Tuning a nanobody against an HTH IS21-type domain protein

The target is an HTH IS21-type domain-containing protein from Staphylococcaceae.

Target sequence: MRHDIYEGVLFYIMKGIKPNYAELARQYHCDPRTVKKYYEAGKGNELKKLKTKKTAKRVSKLEPYKTLIDEKLELGCTAMAIYKYISEKGYEGKYTILREYCK

Starting nanobody, numbered sequentially along its chain: EVQLVESGGGLVQPGGSLTLSCAASGSISNLNRIAWYRQAPGKKRELVAGILISGGTGYMDSVKGRFTISRDNAKNSVYLQMNSLRAEDTAVYYCAASYDVDSEDYDYWGQGTLVTVSS

Predicted starting complex, target first:
């Protein structure tokens, strides 16, 4: 394994961006198929470890707003009304995440 | 529900060293990406280094061989060892963390710690 190539593709995994395989291959003086192989192997390893944690991540964007959400739920507000309210206060998550919390 | 607090910034001479720390309020063992970003005045924020849940690390080209990221899950902390510092490394450094690898976005951000490299 060429560790320099693997470290290069890990940087793109950190960014959440697929690299240009040909460009990295020129930089590392290797075959673009080798870059692709290393990227897919690294990405696959990380995705295998993420299965149960994706749900927790989506709920975590609500954390700063949970007190406000709970107060509005007690007043009988709809999930859509609450979504509009917290969006004005800086919530950048999706409506569906909020709707699931409100159930 | 993770809060991130950076520390260790300061004024240092070119060629010097600093260690940045990022303390988390909750467990970091389940965060898939933990990274250091930096932003110089008038510039866009850029990824400097990151560490994955697998232990794999990645670095921007200009810091390779000079910076080392590490994490200590027991202390809920991530560290950036910065050696051979240059004026171009002057920036506010941010700790960021995310549960996924599918998005450019990170879920949690610290407030930043200033690093000034003065010649």
């Amino acid at each position: 394994m060429r560790h320099d190539i693997y470290e290069g593709v890990l940087f793109y995994i950190m960014k959440g961006i697929k690299p240009n395989y040909a460009e990295l291959a020129r930089q590392y003086h290797c075959d673009p198929r080798t870059v692709k192989k290393y990227y897919e192997a690294g990405k696959g390893n990380e995705l295998k470890k993420l299965k149960t944690k994706k749900t927790a991540k989506r709920v975590s964007k609500l954390e700063p707003y949970k007190t406000l959400i709970d107060e509005k739920l007690e007043l009988g507000c709809t999930a859509m009304a609450i979504y509009k309210y917290i969006s004005e206060k800086g919530y950048e998550g999706k409506y569906t995440i909020l709707r699931e919390y409100c159930k | 529900e993770v809060q991130l607090v950076e520390s260790g910034g300061g004024l240092v001479q070119p060629g010097g060293s600093l260690t940045l720390s990022c303390a988390a309020s909750g467990s970091i063992s389940n965060l898939n990406r933990i990274a250091w970003y930096r932003q110089a005045p008038g510039k866009k924020r850029e990824l400097v280094a990151g560490i994955l849940i697998s232990g794999g690390t990645g670095y921007m080209d200009s810091v390779k061989g000079r910076f080392t990221i590490s994490r200590d899950n027991a202390k809920n902390s991530v560290y950036l060892q910065m050696n051979s510092l240059r004026a171009e490394d002057t920036a506010v450094y941010y700790c960021a963390a995310s549960y996924d690898v599918d998005s450019e976005d990170y879920d949690y951000w610290g407030q930043g710690t200033l690093v000034t490299v003065s010649s």

Every structure and every effect on binding described here comes from computation, not experiment.

What would you expect G50D+S103R to do to the strength of binding, if anything? Prediction: probably weaken it a great deal, so the starting nanobody remains the incumbent, the best design so far. Binder Gly50 in CDR2 grazes target Met14, and Ser103 in CDR3 brushes target Lys15 and Gly16. With both substitutions, the nanobody has no reliable placement. A carboxylate beside a greasy methionine could be at fault, as could an arginine near a lysine, but this design cannot separate them.

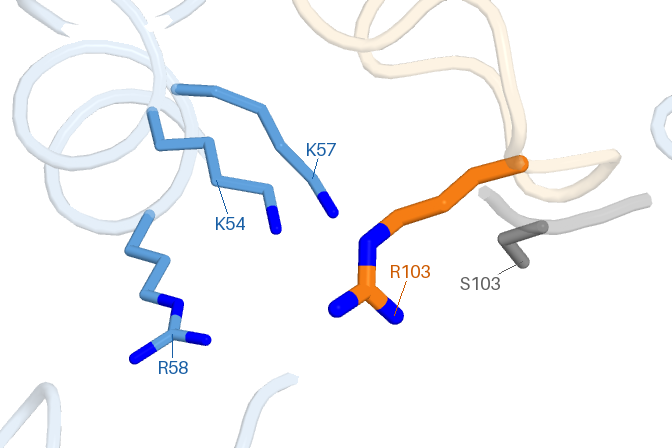
S103R with the variant laid onto the earlier pose, showing the old side chain in gray, the new one in orange, and target Lys54, Lys57 and Arg58 in blue. In every panel, a dashed line is a polar contact in that particular model; the description keeps to bonds found in a majority of the models.

Which direction does binding move with L52R+D102W? Prediction: sharply downward, and the incumbent stays. Binder Leu52 in CDR2 nestles against target Ile13, Met14 and Glu46, while Asp102 in CDR3 only skims target Gly16, Lys43 and Leu47. The new complex is too uncertain to read. Arginine might seem a partner for Glu46, but it also brings charge to a largely nonpolar patch, and the bulky tryptophan may add its own cost.

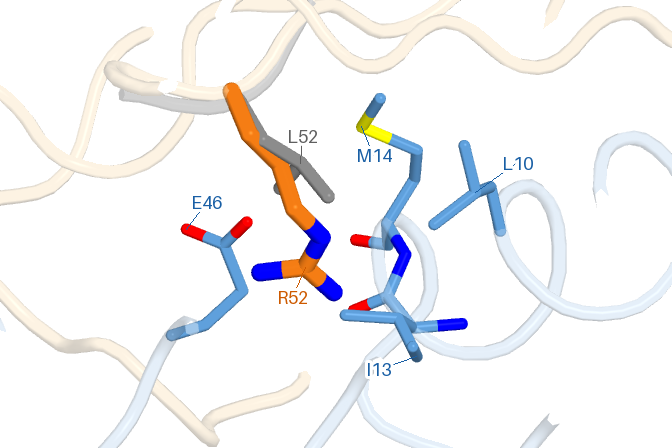
L52R with the variant laid onto the earlier pose, beside target Leu10, Ile13, Met14 and Glu46.

Which bin does I34L belong in: stronger binder, weaker binder, or no change? Prediction: no real change, so Ile34 stays. This binder position in CDR1 makes no consistent contact with the target as either isoleucine or leucine. Exchanging similar hydrophobic side chains there apparently leaves the binding surface much as it was.

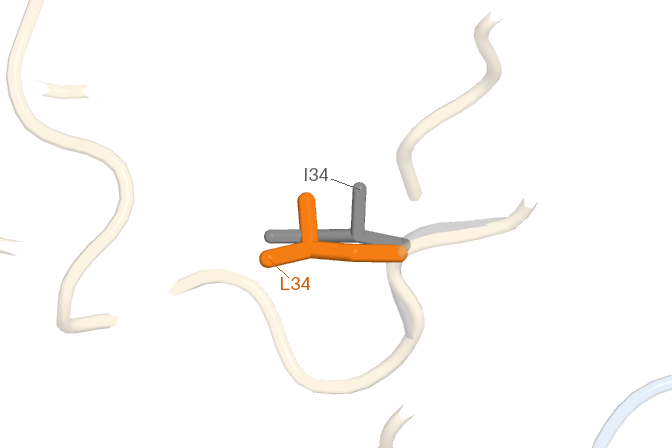
I34L with the old binder laid onto the new pose and no target residue close enough to draw.

What should G56M+V101E do to binding? Prediction: probably weaken it, and neither substitution is kept. Binder Gly56 in CDR2 lies at the fringe of target Leu10 and Met14, and Val101 in CDR3 rests against target Ile13, Lys43 and Leu47. The new design has no dependable pose. Glutamate may sit poorly among those hydrocarbon side chains despite the lysine's positive tip, though the added methionine could also be responsible.

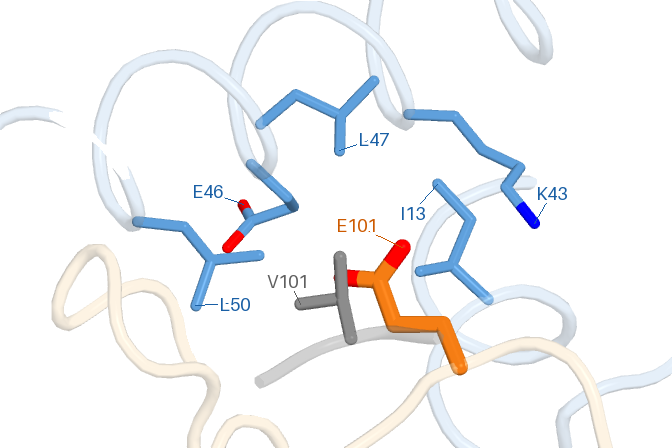
V101E with target Ile13, Lys43, Glu46, Leu47 and Leu50.

Which way does binding go with V101I+Y106F? Prediction: upward, making this design the incumbent. In the binder's CDR3, Ile101 lies against target Glu46 and Leu47, where valine met Ile13, Lys43 and Leu47. Binder Phe106 gives up the tyrosine's hydrogen bond to the backbone of target Met14 and now only grazes that residue. A better fit from the larger isoleucine may outweigh the lost bond, but neither substitution is tested alone, so the credit belongs to the pair.

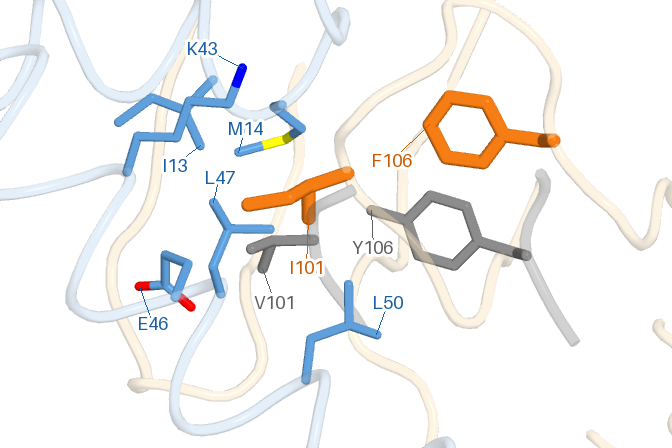
V101I+Y106F with target Ile13, Met14, Lys43, Glu46, Leu47 and Leu50.

Does A35F+L52H give a stronger binder, a weaker binder, or no change? Prediction: a much weaker binder, which is set aside. Binder Ala35 in CDR1 just reaches target Met14, which binder Leu52 also contacts along with target Ile13 and Glu46. No trustworthy arrangement emerges after the substitutions. The new rings may crowd the methionine, or histidine may be too polar to stand in for leucine.

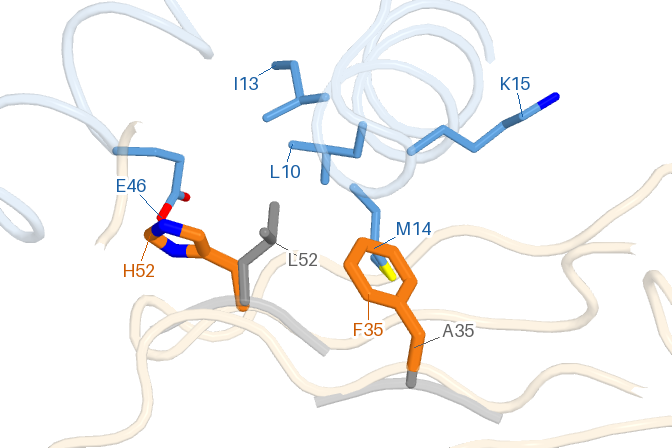
A35F+L52H with the variant laid onto the earlier pose, near target Leu10, Ile13, Met14, Lys15 and Glu46.

How would you expect G58F to affect binding, if at all? Prediction: probably weaken it, leaving the incumbent in place. Binder Gly58 in CDR2 makes glancing contact with target Glu7, Phe11 and Met14. An aromatic partner for Phe11 sounds attractive, but the Phe58 design cannot be placed with confidence. The ring is plausibly too large for the space available.

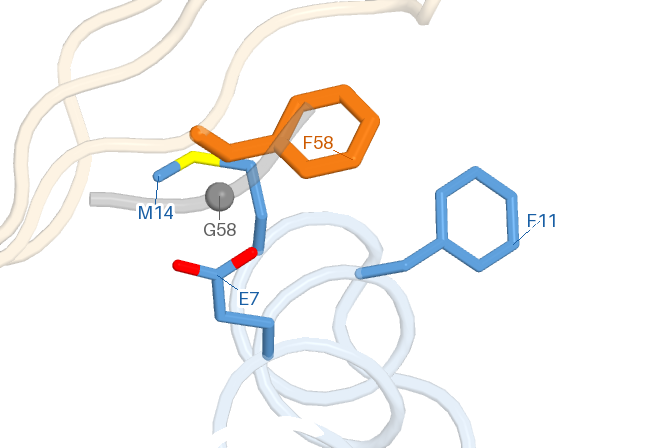
G58F with target Glu7, Phe11 and Met14.

Which direction does Y99E move binding? Prediction: nowhere; it stays about flat, and Tyr99 is retained. This binder tyrosine in CDR3 skims target Leu50, Lys54 and Lys61, whereas glutamate skims only Leu50. Elsewhere, binder Ile101 gains contact with target Lys43. No salt bridge appears between the new acid and the lysines, a reminder that opposite charges in the same neighborhood do not necessarily pair.

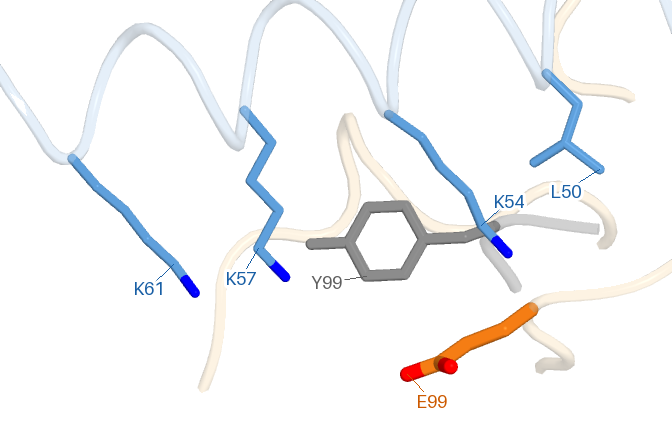
Y99E with target Leu50, Lys54, Lys57 and Lys61.

Where would you sort G50M+Y99E: stronger, weaker, or unchanged? Prediction: far weaker, so the incumbent holds. Binder Gly50 and Tyr99 lightly touch the target, the first at Met14 and the second at Leu50, Lys54 and Lys61, and replacing both leaves no convincing pose. Because Y99E alone makes little difference to the same incumbent, G50M is the likely cause. Methionine is nonpolar like the surface it faces, which suggests a problem of space.

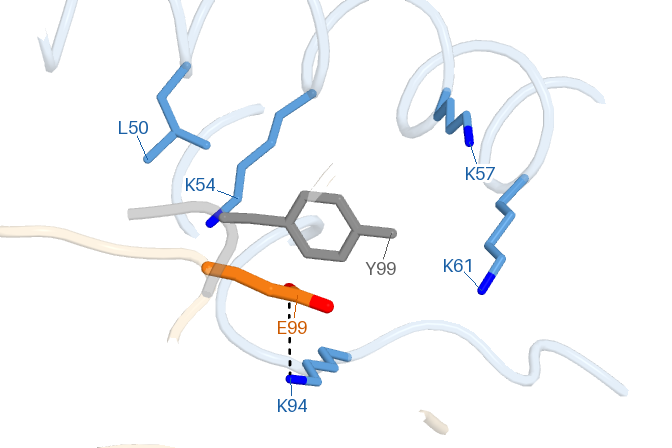
Y99E from the G50M+Y99E design, with target Leu50, Lys54, Lys57, Lys61 and Lys94.

What is L52Y+E104W likely to do to binding strength? Prediction: probably weaken it severely, and the pair is dropped. Binder Leu52 fits against target Ile13, Met14 and Glu46, and Glu104 in CDR3 leans on target Ile17. With large aromatics at both positions, the pose becomes unreliable. Arginine, histidine and tyrosine at 52 have all accompanied large predicted losses, hinting that leucine's shape matters, although each came with a second substitution.

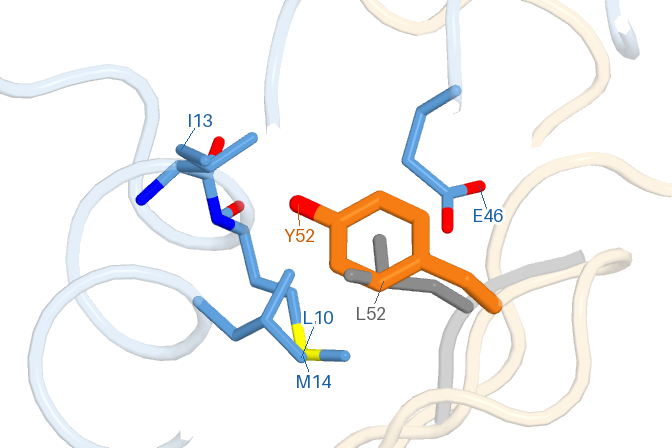
L52Y with target Leu10, Ile13, Met14 and Glu46.

Where does G58A take binding? Prediction: upward, and Ala58 joins Ile101 and Phe106 in the incumbent. Where the binder's glycine only brushed target Glu7, Phe11 and Met14, alanine settles against Leu10 and Phe11 on the target helix. The gain comes even though binder Lys64 loses a hydrogen bond to target Tyr28 and binder Ile101 loses contact with target Glu46. Read alongside G58F, this suggests a hydrophobic gap with room for a methyl group but not a ring.

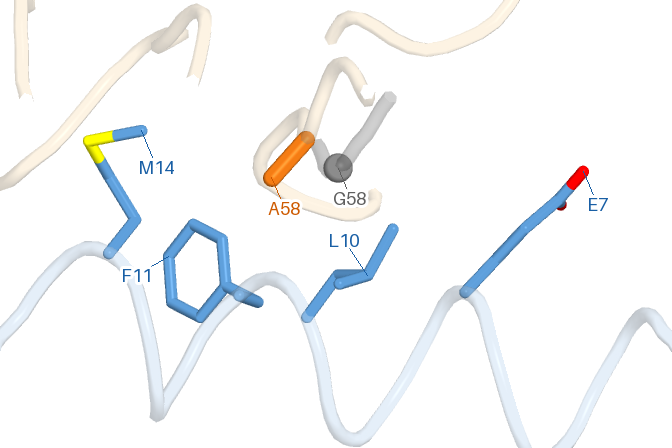
G58A with target Glu7, Leu10, Phe11 and Met14.

Is the G50W design a stronger binder, a weaker binder, or no different? Prediction: a far weaker binder, so Gly50 stays. The binder's glycine just meets target Met14, and with tryptophan in its place the nanobody finds no credible position on the target. Here the substitution acts alone, so the loss traces to position 50. The largest side chain presumably obstructs a close approach that glycine permits.

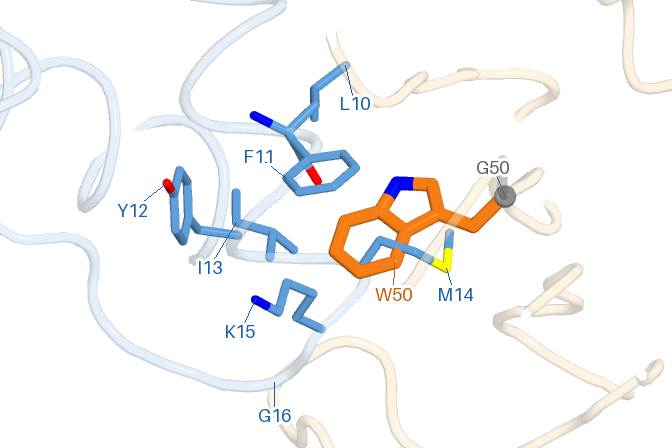
G50W with the variant laid onto the earlier pose, beside target residues Leu10 through Gly16.

What effect, if any, would you expect from I101Y? Prediction: probably weaker binding, and the incumbent keeps Ile101. That isoleucine sits against target Lys43 and Leu47. Tyrosine preserves those contacts, adds target Glu46 and forms a hydrogen bond to the Lys43 backbone. The contacts look richer, so they do not explain the loss.

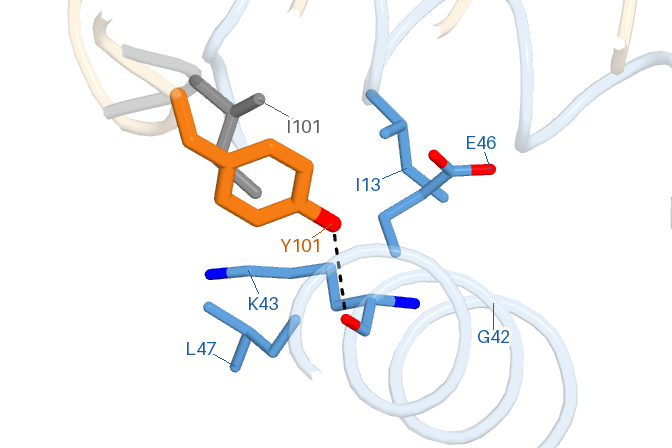
I101Y with the old binder laid onto the new pose, near target Ile13, Gly42, Lys43, Glu46 and Leu47.

In which direction does S54L+D102I shift binding? Prediction: downward, so neither is carried forward. Binder Ser54 in CDR2 hydrogen-bonds to target Glu46 and touches Lys49; leucine lies along target Asn45, Glu46 and Lys49 but loses the bond. In the incumbent, binder Asp102 forms a salt bridge with target Lys43, while isoleucine there merely grazes target Gly16. Greasy side chains seem a poor trade for polar partners on this charged stretch of helix, though the cost of each is unresolved.

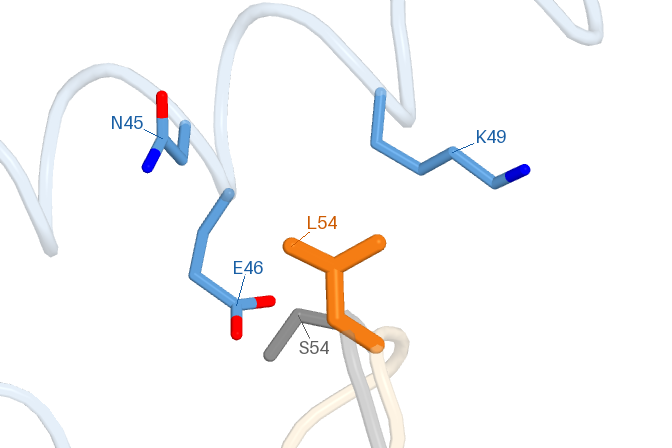
S54L with target Asn45, Glu46 and Lys49.

Which bin fits G50A: stronger, weaker, or no change? Prediction: much weaker, and the incumbent stands. Binder Ala50 presses on target Met14, which glycine only grazed, and the surrounding contacts rearrange. Binder Ala58 picks up target Met14 and binder Ile101 picks up target Leu50, but binder Ala35 loses Met14 and binder Leu52 loses target Ile13. Even a methyl group appears to disturb the seating of Met14, which fits the large predicted losses in every design that replaces Gly50.

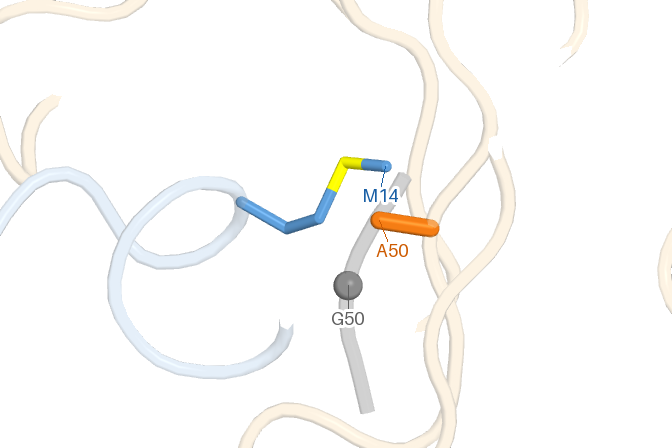
G50A with target Met14.

What do you expect N32A to do to binding? Prediction: probably strengthen it, and the incumbent now takes on Ala32. Going into this design, binder Asn32 in CDR1 has only marginal contact with target Leu50. Alanine sits snugly against that leucine, although binder Ala35 loses its contact with target Met14. A small nonpolar group plausibly suits the leucine better than an amide, which needs hydrogen-bonding partners.

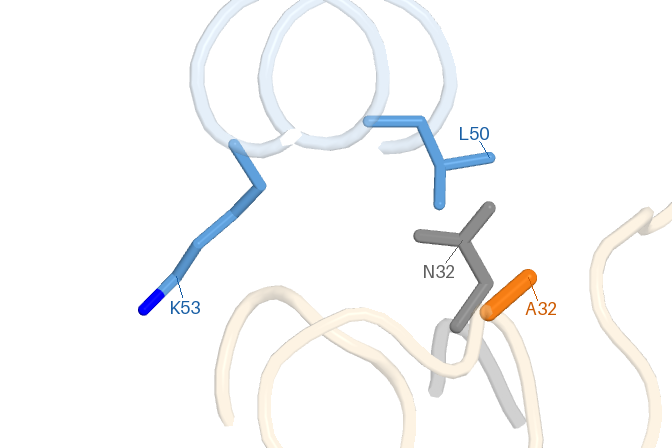
N32A with target Leu50 and Lys53.

Which way does T57R+I101L move binding? Prediction: nowhere much, so the incumbent is unchanged. Binder position 57 in CDR2 only skirts target Leu10, whether it holds threonine or arginine. At binder position 101, leucine keeps the contact with target Leu47 and trades Lys43 for Glu46. Unless the substitutions offset each other, leucine seems a fair stand-in for isoleucine, with the same size and a similar greasiness.

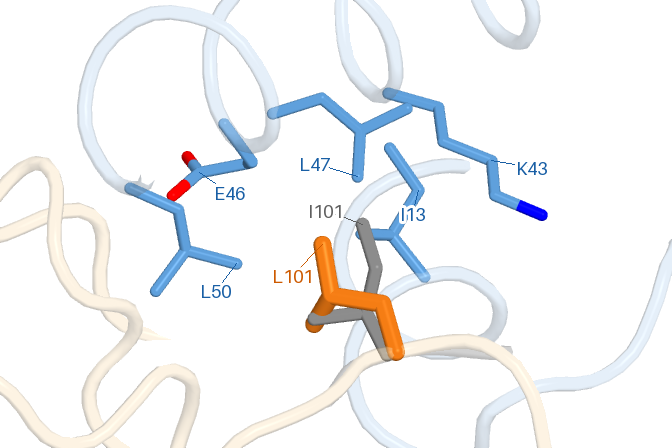
I101L with target Ile13, Lys43, Glu46, Leu47 and Leu50.

Would you file R33Q under stronger binder, weaker binder, or no change? Prediction: a far weaker binder, so the incumbent keeps Arg33. This binder arginine in CDR1 lies against target Met14 and hydrogen-bonds to its backbone. Glutamine still rests on the methionine but loses the bond, and binder Leu52 also loses contact with target Ile13. The shorter side chain probably cannot reach the backbone, removing an anchor that may help hold the neighboring contacts in place.

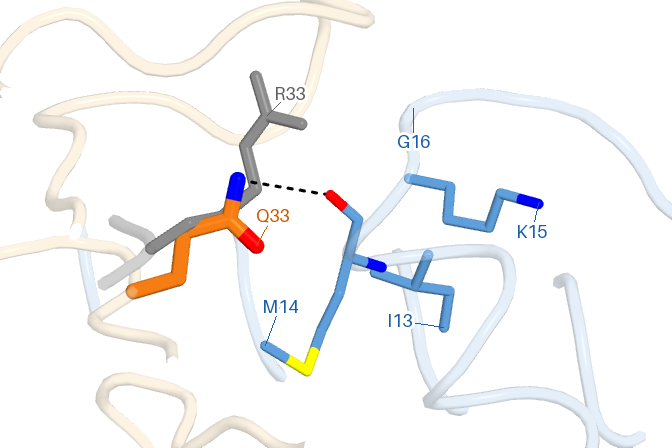
R33Q with target Ile13, Met14, Lys15 and Gly16.

What, if anything, would you expect Y99F to do to binding? Prediction: probably nothing much, and the substitution is not adopted. With or without its hydroxyl, the binder's ring makes only faint contact with target Leu50. Together with the flat result for Y99E, this suggests that position 99 contributes little to the interface.

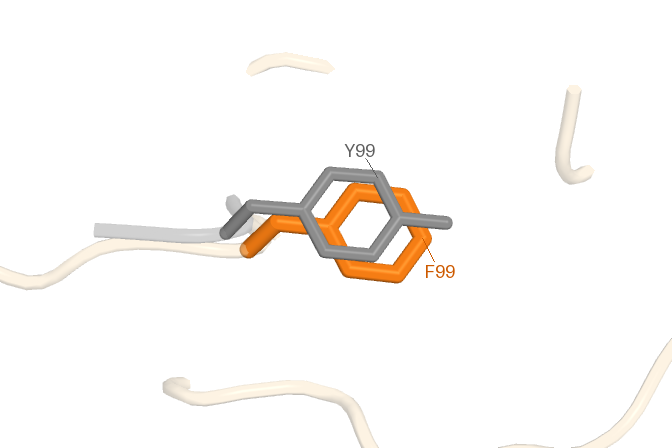
Y99F, with no target residue near enough to be drawn.

The best design overall carries N32A+G58A+V101I+Y106F. It is predicted to bind far better than the starting nanobody, with moderate confidence in the modelled interface.

Final sequence: EVQLVESGGGLVQPGGSLTLSCAASGSISNLARIAWYRQAPGKKRELVAGILISGGTAYMDSVKGRFTISRDNAKNSVYLQMNSLRAEDTAVYYCAASYDIDSEDFDYWGQGTLVTVSS

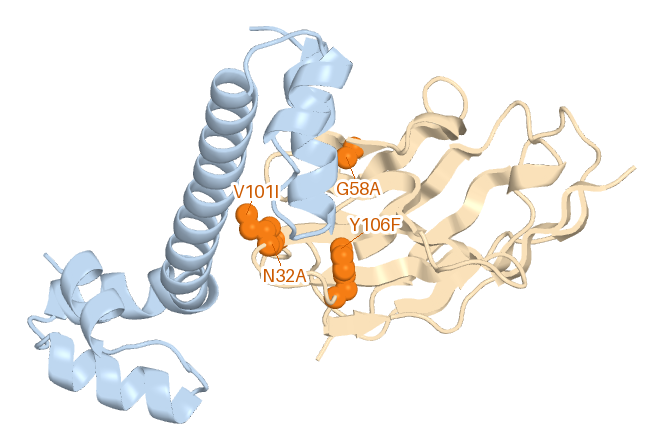
The whole final complex, with the target in pale blue, the binder in pale orange and the side chains that differ from the start as orange spheres.

The predictions favor a binder that fits closely around target Met14, with Arg33 bonding to its backbone, Gly50 leaving it room, and Leu52 covering it along with target Ile13. Binder framework residues Leu47 and Met60 rest on target Phe11, though neither is varied here. Around this center, modest nonpolar side chains do best: alanine at binder position 58 against target Leu10 and Phe11, alanine at 32 against target Leu50, and isoleucine or perhaps leucine at 101 against target Leu47. The charged residues nearby appear to want polar partners, with binder Ser54 meeting target Glu46 and binder Asp102 meeting target Lys43.

The predictions argue most firmly against replacing binder Gly50 or exchanging Arg33 for glutamine, and they also disfavor aromatic rings at 58 and 101. Charged or aromatic side chains at 52 and greasy ones at 54 and 102 look worth avoiding too, although that evidence comes only from paired substitutions.